Fitting a minibinder to a surface of mixed polarity

A surface that mixes hydrocarbon with charge poses a chemical problem: a binder must cover the nonpolar parts without stripping water from polar groups that it cannot then satisfy. The site considered here, on the bifunctional adenosylcobinamide kinase/adenosylcobinamide-phosphate guanylyltransferase from Oscillospiraceae, was such a surface. Nothing was measured at the bench, and all structures and outcomes were computed predictions.

The target sequence was: MTLITGPAFQGKLEYSKKHWPESIEKYFDGEDCDYALAKGADVINNYHHLIRRLLDHSIDPVTYTDELIRINPCCVVIMNDIGSGVIPIEKKDRVWREAVGRCGCLIAEHADRVIRVMCGIPTALKGELP

The starting design, an 83-residue minibinder, was: GIDWEEVFEKFKKGEFELSEEEYKEIKKQLSKYGMKGFDFKKVKNPLRKIFIISFLLFKVGFKDLAKKLYSENFTTDFDKLFN

Predicted structure:
């Protein structure tokens, strides 16, 4: 399993497409994908948005993520670093930020590779760059 | 063609071997749901296979079989996830 993380708009998706091009047509977008079928996908982009949709449908994102790791250990997960910023006023947004952080840590714990992309530059936080 | 009830029975027993025609039909179905070009035959993880087949059973109308196969293997609520 590979986790690609970093701030928004730093080139995470472009980096993923460069190294996993044969999966480009199988990229799921967490903003609008079928979140059932997403657990079978090769790449899930915008996983932090997927987590919000899971919460909106009363699906526990930690349970969902644990099952993703178990059933799809080769999945590439792309998500923003949400935990660094102003703490939201709304309870719903604080719950979301916590869920993103918990799921990200869970993925990183079980991943073979964790890559942070900043200004288009990858850094291996865990494992080796592809 | 593909006999989805036969596929369900195979997968319930842990028998994941499918014919070339069955793989071809699975590939066709998956392309409808954002998995264009996905080669199910190359999937190695048995739970990933079971999950994908559960999804397809649901989408092609075998909802009770989908739920049965899914619930024996997974914890996330089927109705919340698939509906």
């Amino acid at each position: 399993m590979t986790l690609i993380t970093g701030p928004a708009f730093q080139g995470k998706l472009e980096y993923s497409k460069k190294h996993w091009p044969e999966s480009i047509e199988k990229y799921f977008d967490g903003e609008d994908c079928d979140y059932a079928l997403a657990k079978g996908a090769d790449v899930i982009n915008n996983y932090h948005h997927l987590i919000r949709r899971l919460l909106d449908h009363s699906i526990d994102p930690v349970t969902y993520t644990d099952e993703l790791i178990r059933i799809n250990p080769c999945c590439v997960v792309i998500m923003n670093d949400i935990g660094s910023g102003v703490i939201p006023i709304e309870k719903k947004d604080r719950v979301w930020r916590e869920a993103v952080g918990r799921c990200g840590c869970l993925i990183a714990e079980h991943a073979d590779r964790v890559i942070r992309v900043m200004c288009g530059i990858p850094t291996a936080l865990k494992g080796e760059l592809p | 063609g593909i006999d989805w009830e036969e596929v369900f029975e195979k997968f319930k027993k842990g028998e994941f071997e499918l014919s070339e025609e069955e793989y071809k039909e699975i590939k066709k179905q998956l392309s409808k749901y954002g998995m264009k070009g996905f080669d199910f035959k190359k999937v190695k993880n048995p739970l990933r296979k079971i999950f994908i087949i559960s999804f397809l059973l649901f989408k092609v109308g075998f909802k009770d079989l989908a739920k049965k196969l899914y619930s024996e293997n997974f914890t996330t609520d089927f109705d919340k996830l698939f509906n």

The binder's third helix lay across target A36, L37, K39, G40 and I71, with salt bridges from binder R48 to target D42 and from binder K59 to target D34. Its C-terminal loop ran past target E67 toward Y35 and Y64. Each round made one substitution in the binder and compared the result with the parent sequence, the best design up to that point.

Round 1 made F82Q in the C-terminal loop, where the phenylalanine rested against target A36. The variant was a far poorer predicted binder and was dropped. Glutamine only grazed A36, although binder F51 gained contact with target L37. A polar amide was probably a poor cover for alanine's methyl group.

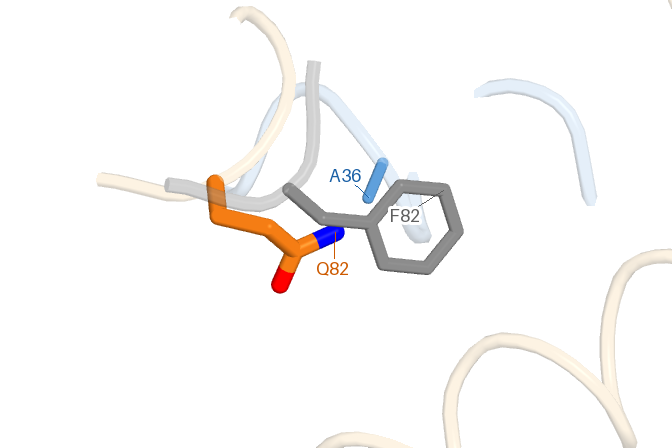
F82Q beside target A36, with the old side chain in gray, the new one in orange and the target in blue. These views use one predicted model apiece and draw its polar contacts as dashes; only those that persist from model to model count as bonds in the text.

Round 2 tried L81F next door, replacing a leucine that nestled against target Y35, A36 and Y64. This was expected to reduce affinity greatly, and leucine stayed. The variant could not be placed reliably on the target, so no contacts explained the loss; perhaps the rigid ring did not fit.

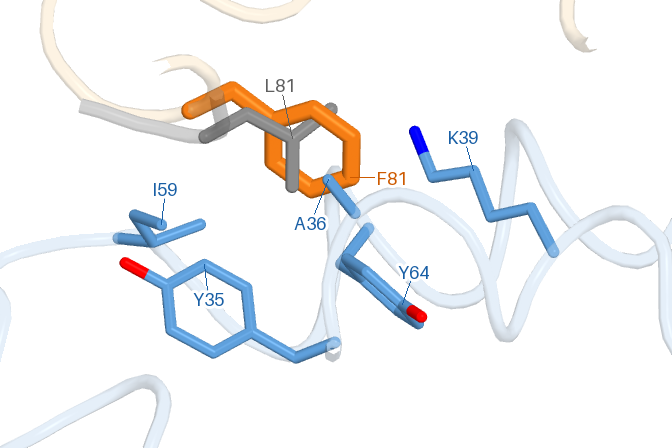
L81F among target Y35, A36, K39, I59 and Y64.

In round 3, L81V put a smaller side chain at the same contact with target Y35, A36 and Y64. It too gave a much poorer predicted binder and was discarded. Its binding position was uncertain, but valine, shorter and branched closer to the backbone, may have lacked the reach.

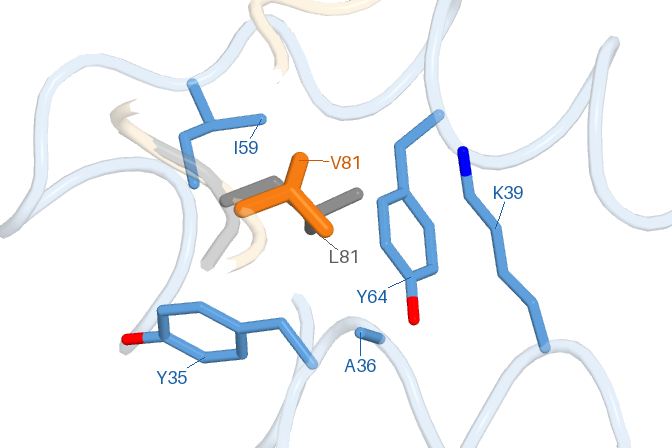
L81V with target Y35, A36, K39, I59 and Y64.

Round 4 made L65E in the fourth helix, at a residue with no consistent target contact. Predicted affinity was essentially unchanged, and the parent sequence was retained. The glutamate found no partner on the target either, which probably explained the tolerance, although binder R48 lost its hydrogen bond to target N72.

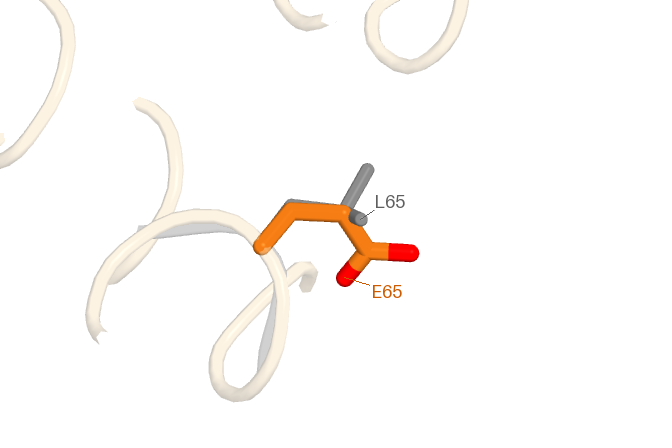
L65E, with no target residue near enough to be drawn.

Round 5 introduced G34F at a loop glycine that brushed target E25, K26 and F28. The result was a poorer predicted binder, so glycine remained. The ring merely skimmed the same residues. Contacts did not account for the decline, though the loop may have needed glycine's flexibility.

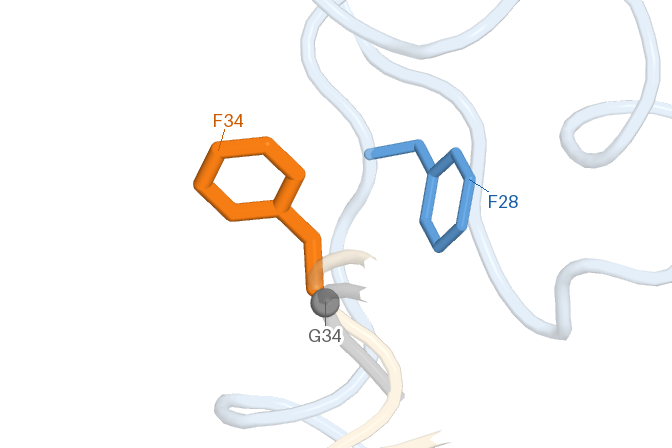
G34F near target F28.

Round 6 tested T75D, at a loop threonine whose backbone hydrogen-bonded to target E67. The variant was about equal as a predicted binder and was not adopted. Aspartate kept the bond while bringing a like charge close to E67. A backbone interaction could plausibly survive a change of side chain.

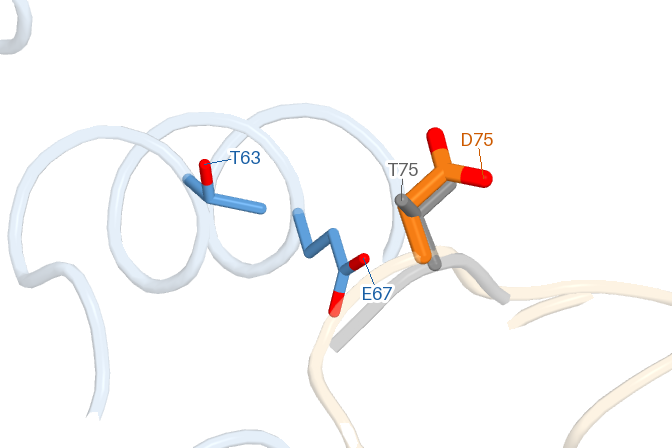
T75D beside target T63 and E67.

Round 7 made G37R, at a loop glycine in faint contact with target K26. The substitution was expected to reduce affinity and was rejected. Arginine made no lasting contact, while binder I52 lost target G40 and binder F55 lost target D34 and A36. The altered loop may have unsettled the third helix.

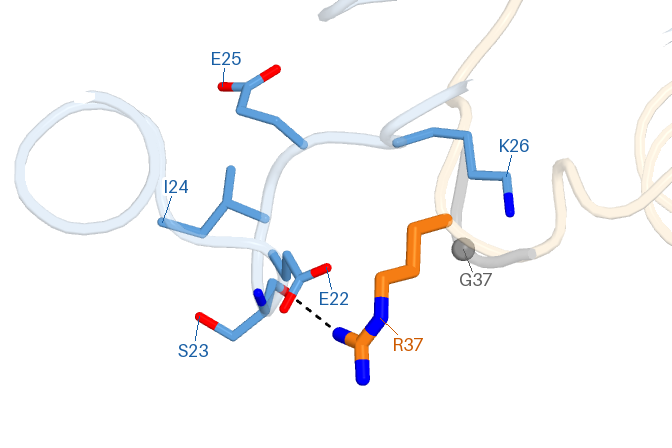
G37R near target E22, S23, I24, E25 and K26.

In round 8, F38H replaced a loop phenylalanine that leaned on target K26. A poorer predicted binder resulted, and phenylalanine was kept. Histidine hardly reached target K26 and G40, and binder I52 again lost G40. New contacts, from the binder G37 backbone to K26 and from binder T75 to target T63, did not compensate. The larger, less polar ring probably suited the hydrocarbon stem of lysine better.

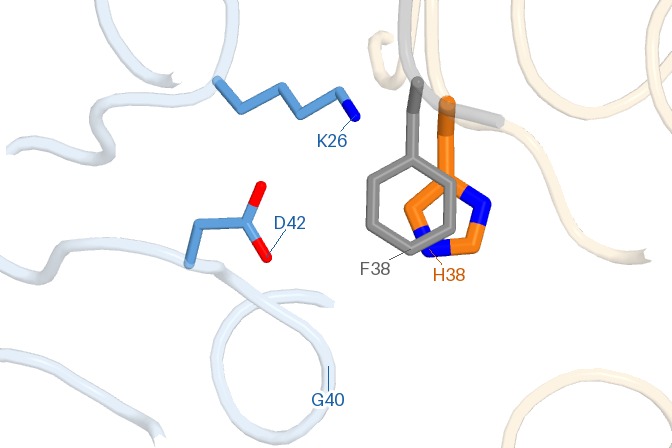
F38H with target K26, G40 and D42.

Round 9 tried L81A, trimming the leucine that met target Y35, A36 and Y64. This was expected to reduce affinity sharply and was set aside. No dependable arrangement of the complex emerged, but a lone methyl group presumably left much of that patch uncovered.

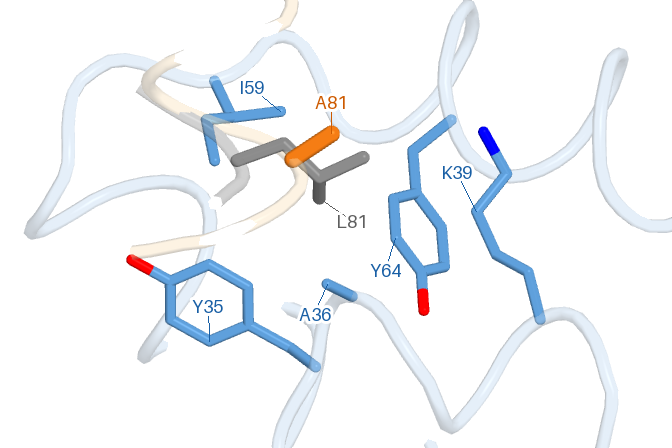
L81A laid onto the parent's pose, with target Y35, A36, K39, I59 and Y64.

Round 10 made F74Q, at a loop phenylalanine lying against target I71. The substitution was expected to enhance affinity, and the variant became the parent sequence. Glutamine hydrogen-bonded to target K39 and lay against E67. Binder R48 also gained a backbone-to-backbone hydrogen bond with target I71, and binder F51 reached target L37. Between a lysine and a glutamate, a neutral amide was probably more at home than an aromatic ring.

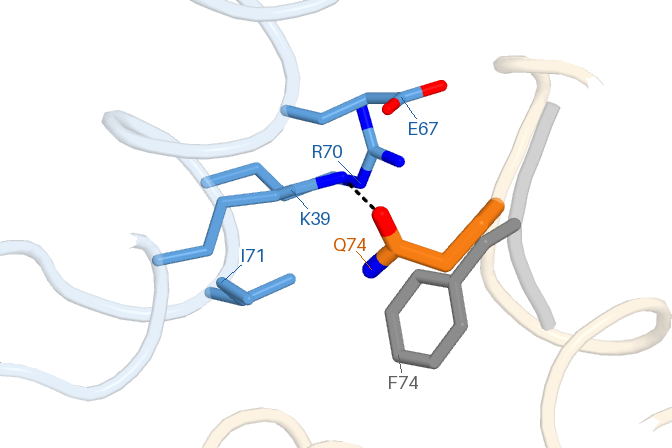
F74Q among target K39, E67, R70 and I71.

Round 11 tested L81R in this new background, at the leucine touching target Y35, A36 and Y64. It was a far poorer predicted binder and went no further. The binder's placement was again unresolved. A long, charged side chain was presumably ill suited to this largely nonpolar patch.

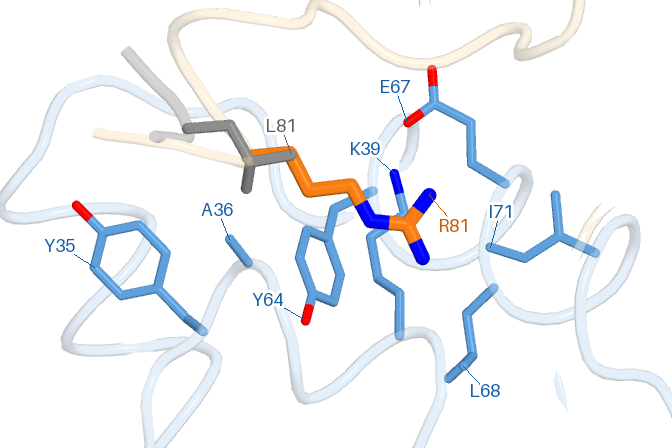
L81R laid onto the parent's pose, with target residues including Y35, A36, K39 and Y64.

Round 12 made F51Y in the third helix, where the ring contacted target A36, L37, K39 and I71. This gave a better predicted binder, which took over as the parent sequence. Tyrosine gave up L37 but kept the others and hydrogen-bonded to the backbone of A36. The hydroxyl likely added a polar anchor while the ring went on covering hydrocarbon.

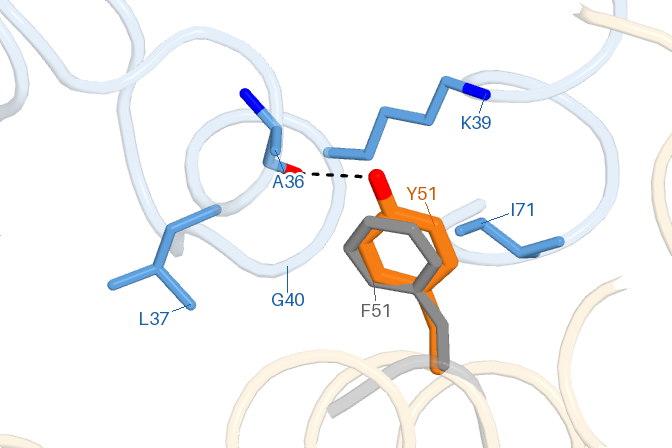
F51Y with target A36, L37, K39, G40 and I71.

Round 13 repeated L81F, now alongside binder Q74 and Y51, with the leucine still against target Y35, A36 and Y64. Once more it was expected to reduce affinity greatly and was dropped. This time the ring could be placed, touching those residues and target K39. Binder Y51 gained target L37, and binder T75 traded target T63 for another hydrogen bond to E67, but Q74 lost both K39 and E67. The extra bulk may have displaced the glutamine, although that could not explain round 2, before Q74 was present.

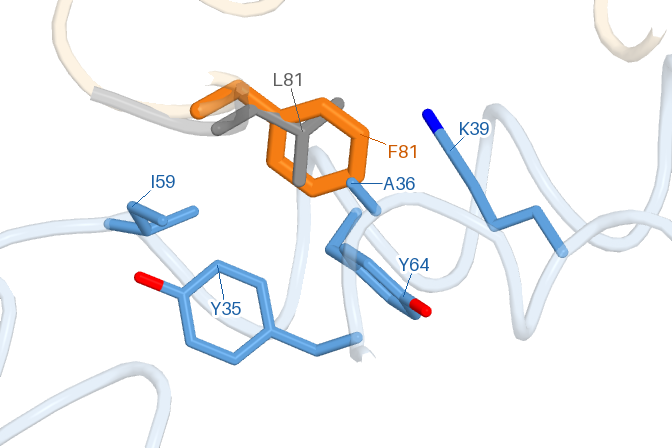
L81F beside target Y35, A36, K39, I59 and Y64.

Round 14 introduced F55H in the third helix, where phenylalanine covered target D34, A36 and L37. The variant was a much poorer predicted binder and was not kept. Histidine hydrogen-bonded to D34 and still touched A36 and L37, while binder T75 lost target T63. The new bond probably could not repay the loss of a large nonpolar face.

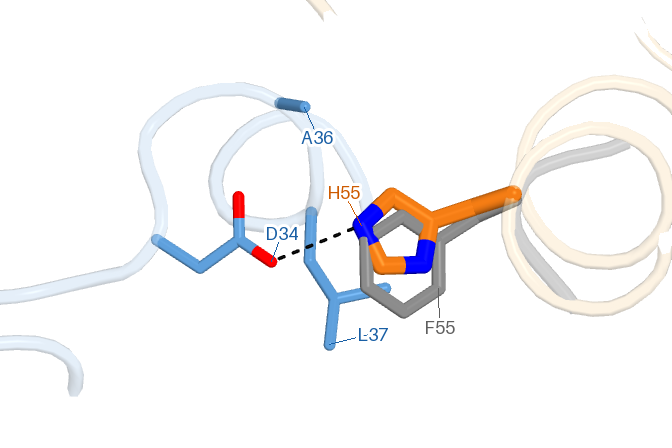
F55H over target D34, A36 and L37.

Round 15 made N45Q, at a loop asparagine on the fringe of target I71 and P73. It was expected to enhance affinity and was carried into the parent sequence. Glutamine settled against P73, and binder T75 exchanged its contact with target T63 for an added hydrogen bond to E67. The extra methylene likely supplied the reach to the proline ring.

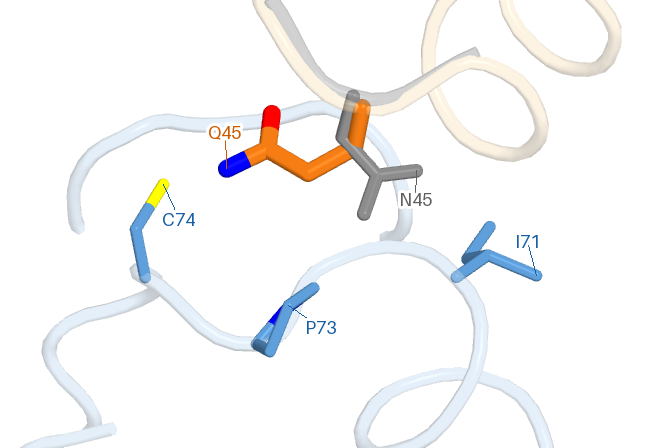
N45Q near target I71, P73 and C74.

Round 16 tried F55L, at the ring spanning target D34, A36 and L37. The outcome was a poorer predicted binder, and phenylalanine stayed. Leucine held A36 and L37 but not D34. Binder Q74 gained target I71, while binder M35 lost target G40 and A41, and binder R48 lost its close fit against G40. Since leucine cost less than histidine, both nonpolar character and breadth seemed to matter.

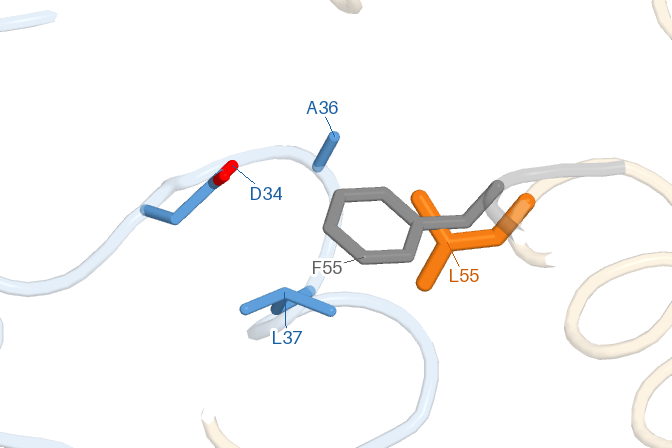
F55L over target D34, A36 and L37.

The best design combined F74Q, F51Y and N45Q. It was a far better predicted binder than the start, with a confidently modelled interface.

Its sequence was: GIDWEEVFEKFKKGEFELSEEEYKEIKKQLSKYGMKGFDFKKVKQPLRKIYIISFLLFKVGFKDLAKKLYSENQTTDFDKLFN

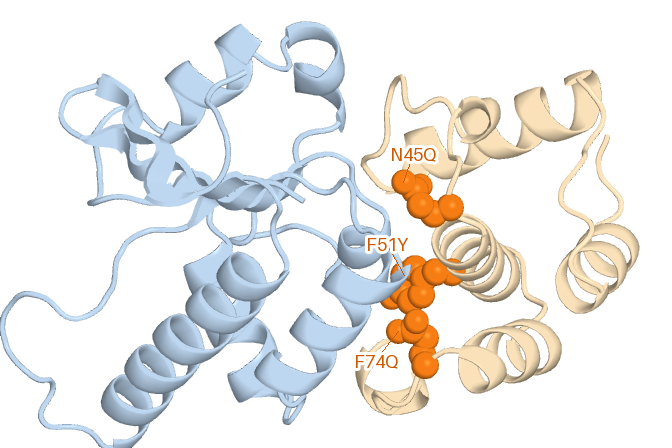
The final complex, with the target in pale blue, the binder in pale orange and the substituted side chains as orange spheres.

The predictions favored a nonpolar cover over target Y35, A36, L37 and Y64, supplied by binder F55, L81 and F82, with binder F38 against target K26. Position 81 was especially exacting, since smaller, aromatic and charged replacements all fared much worse than leucine. Around this cover, the predictions favored neutral side chains able to reach a particular partner: binder Y51 for the backbone of target A36, Q74 for target K39, and Q45 for target P73. The salt bridges from binder R48 and K59, and the backbone bonds from binder T75 and T76 to target E67, were present in the final design, though their individual worth was not isolated. Binder positions 65 and 75 tolerated acidic residues without benefit. The changes to avoid, according to the predictions, were bulky side chains in place of binder G34 and G37, and polar replacements for the nonpolar cover, even when they offered a new hydrogen bond.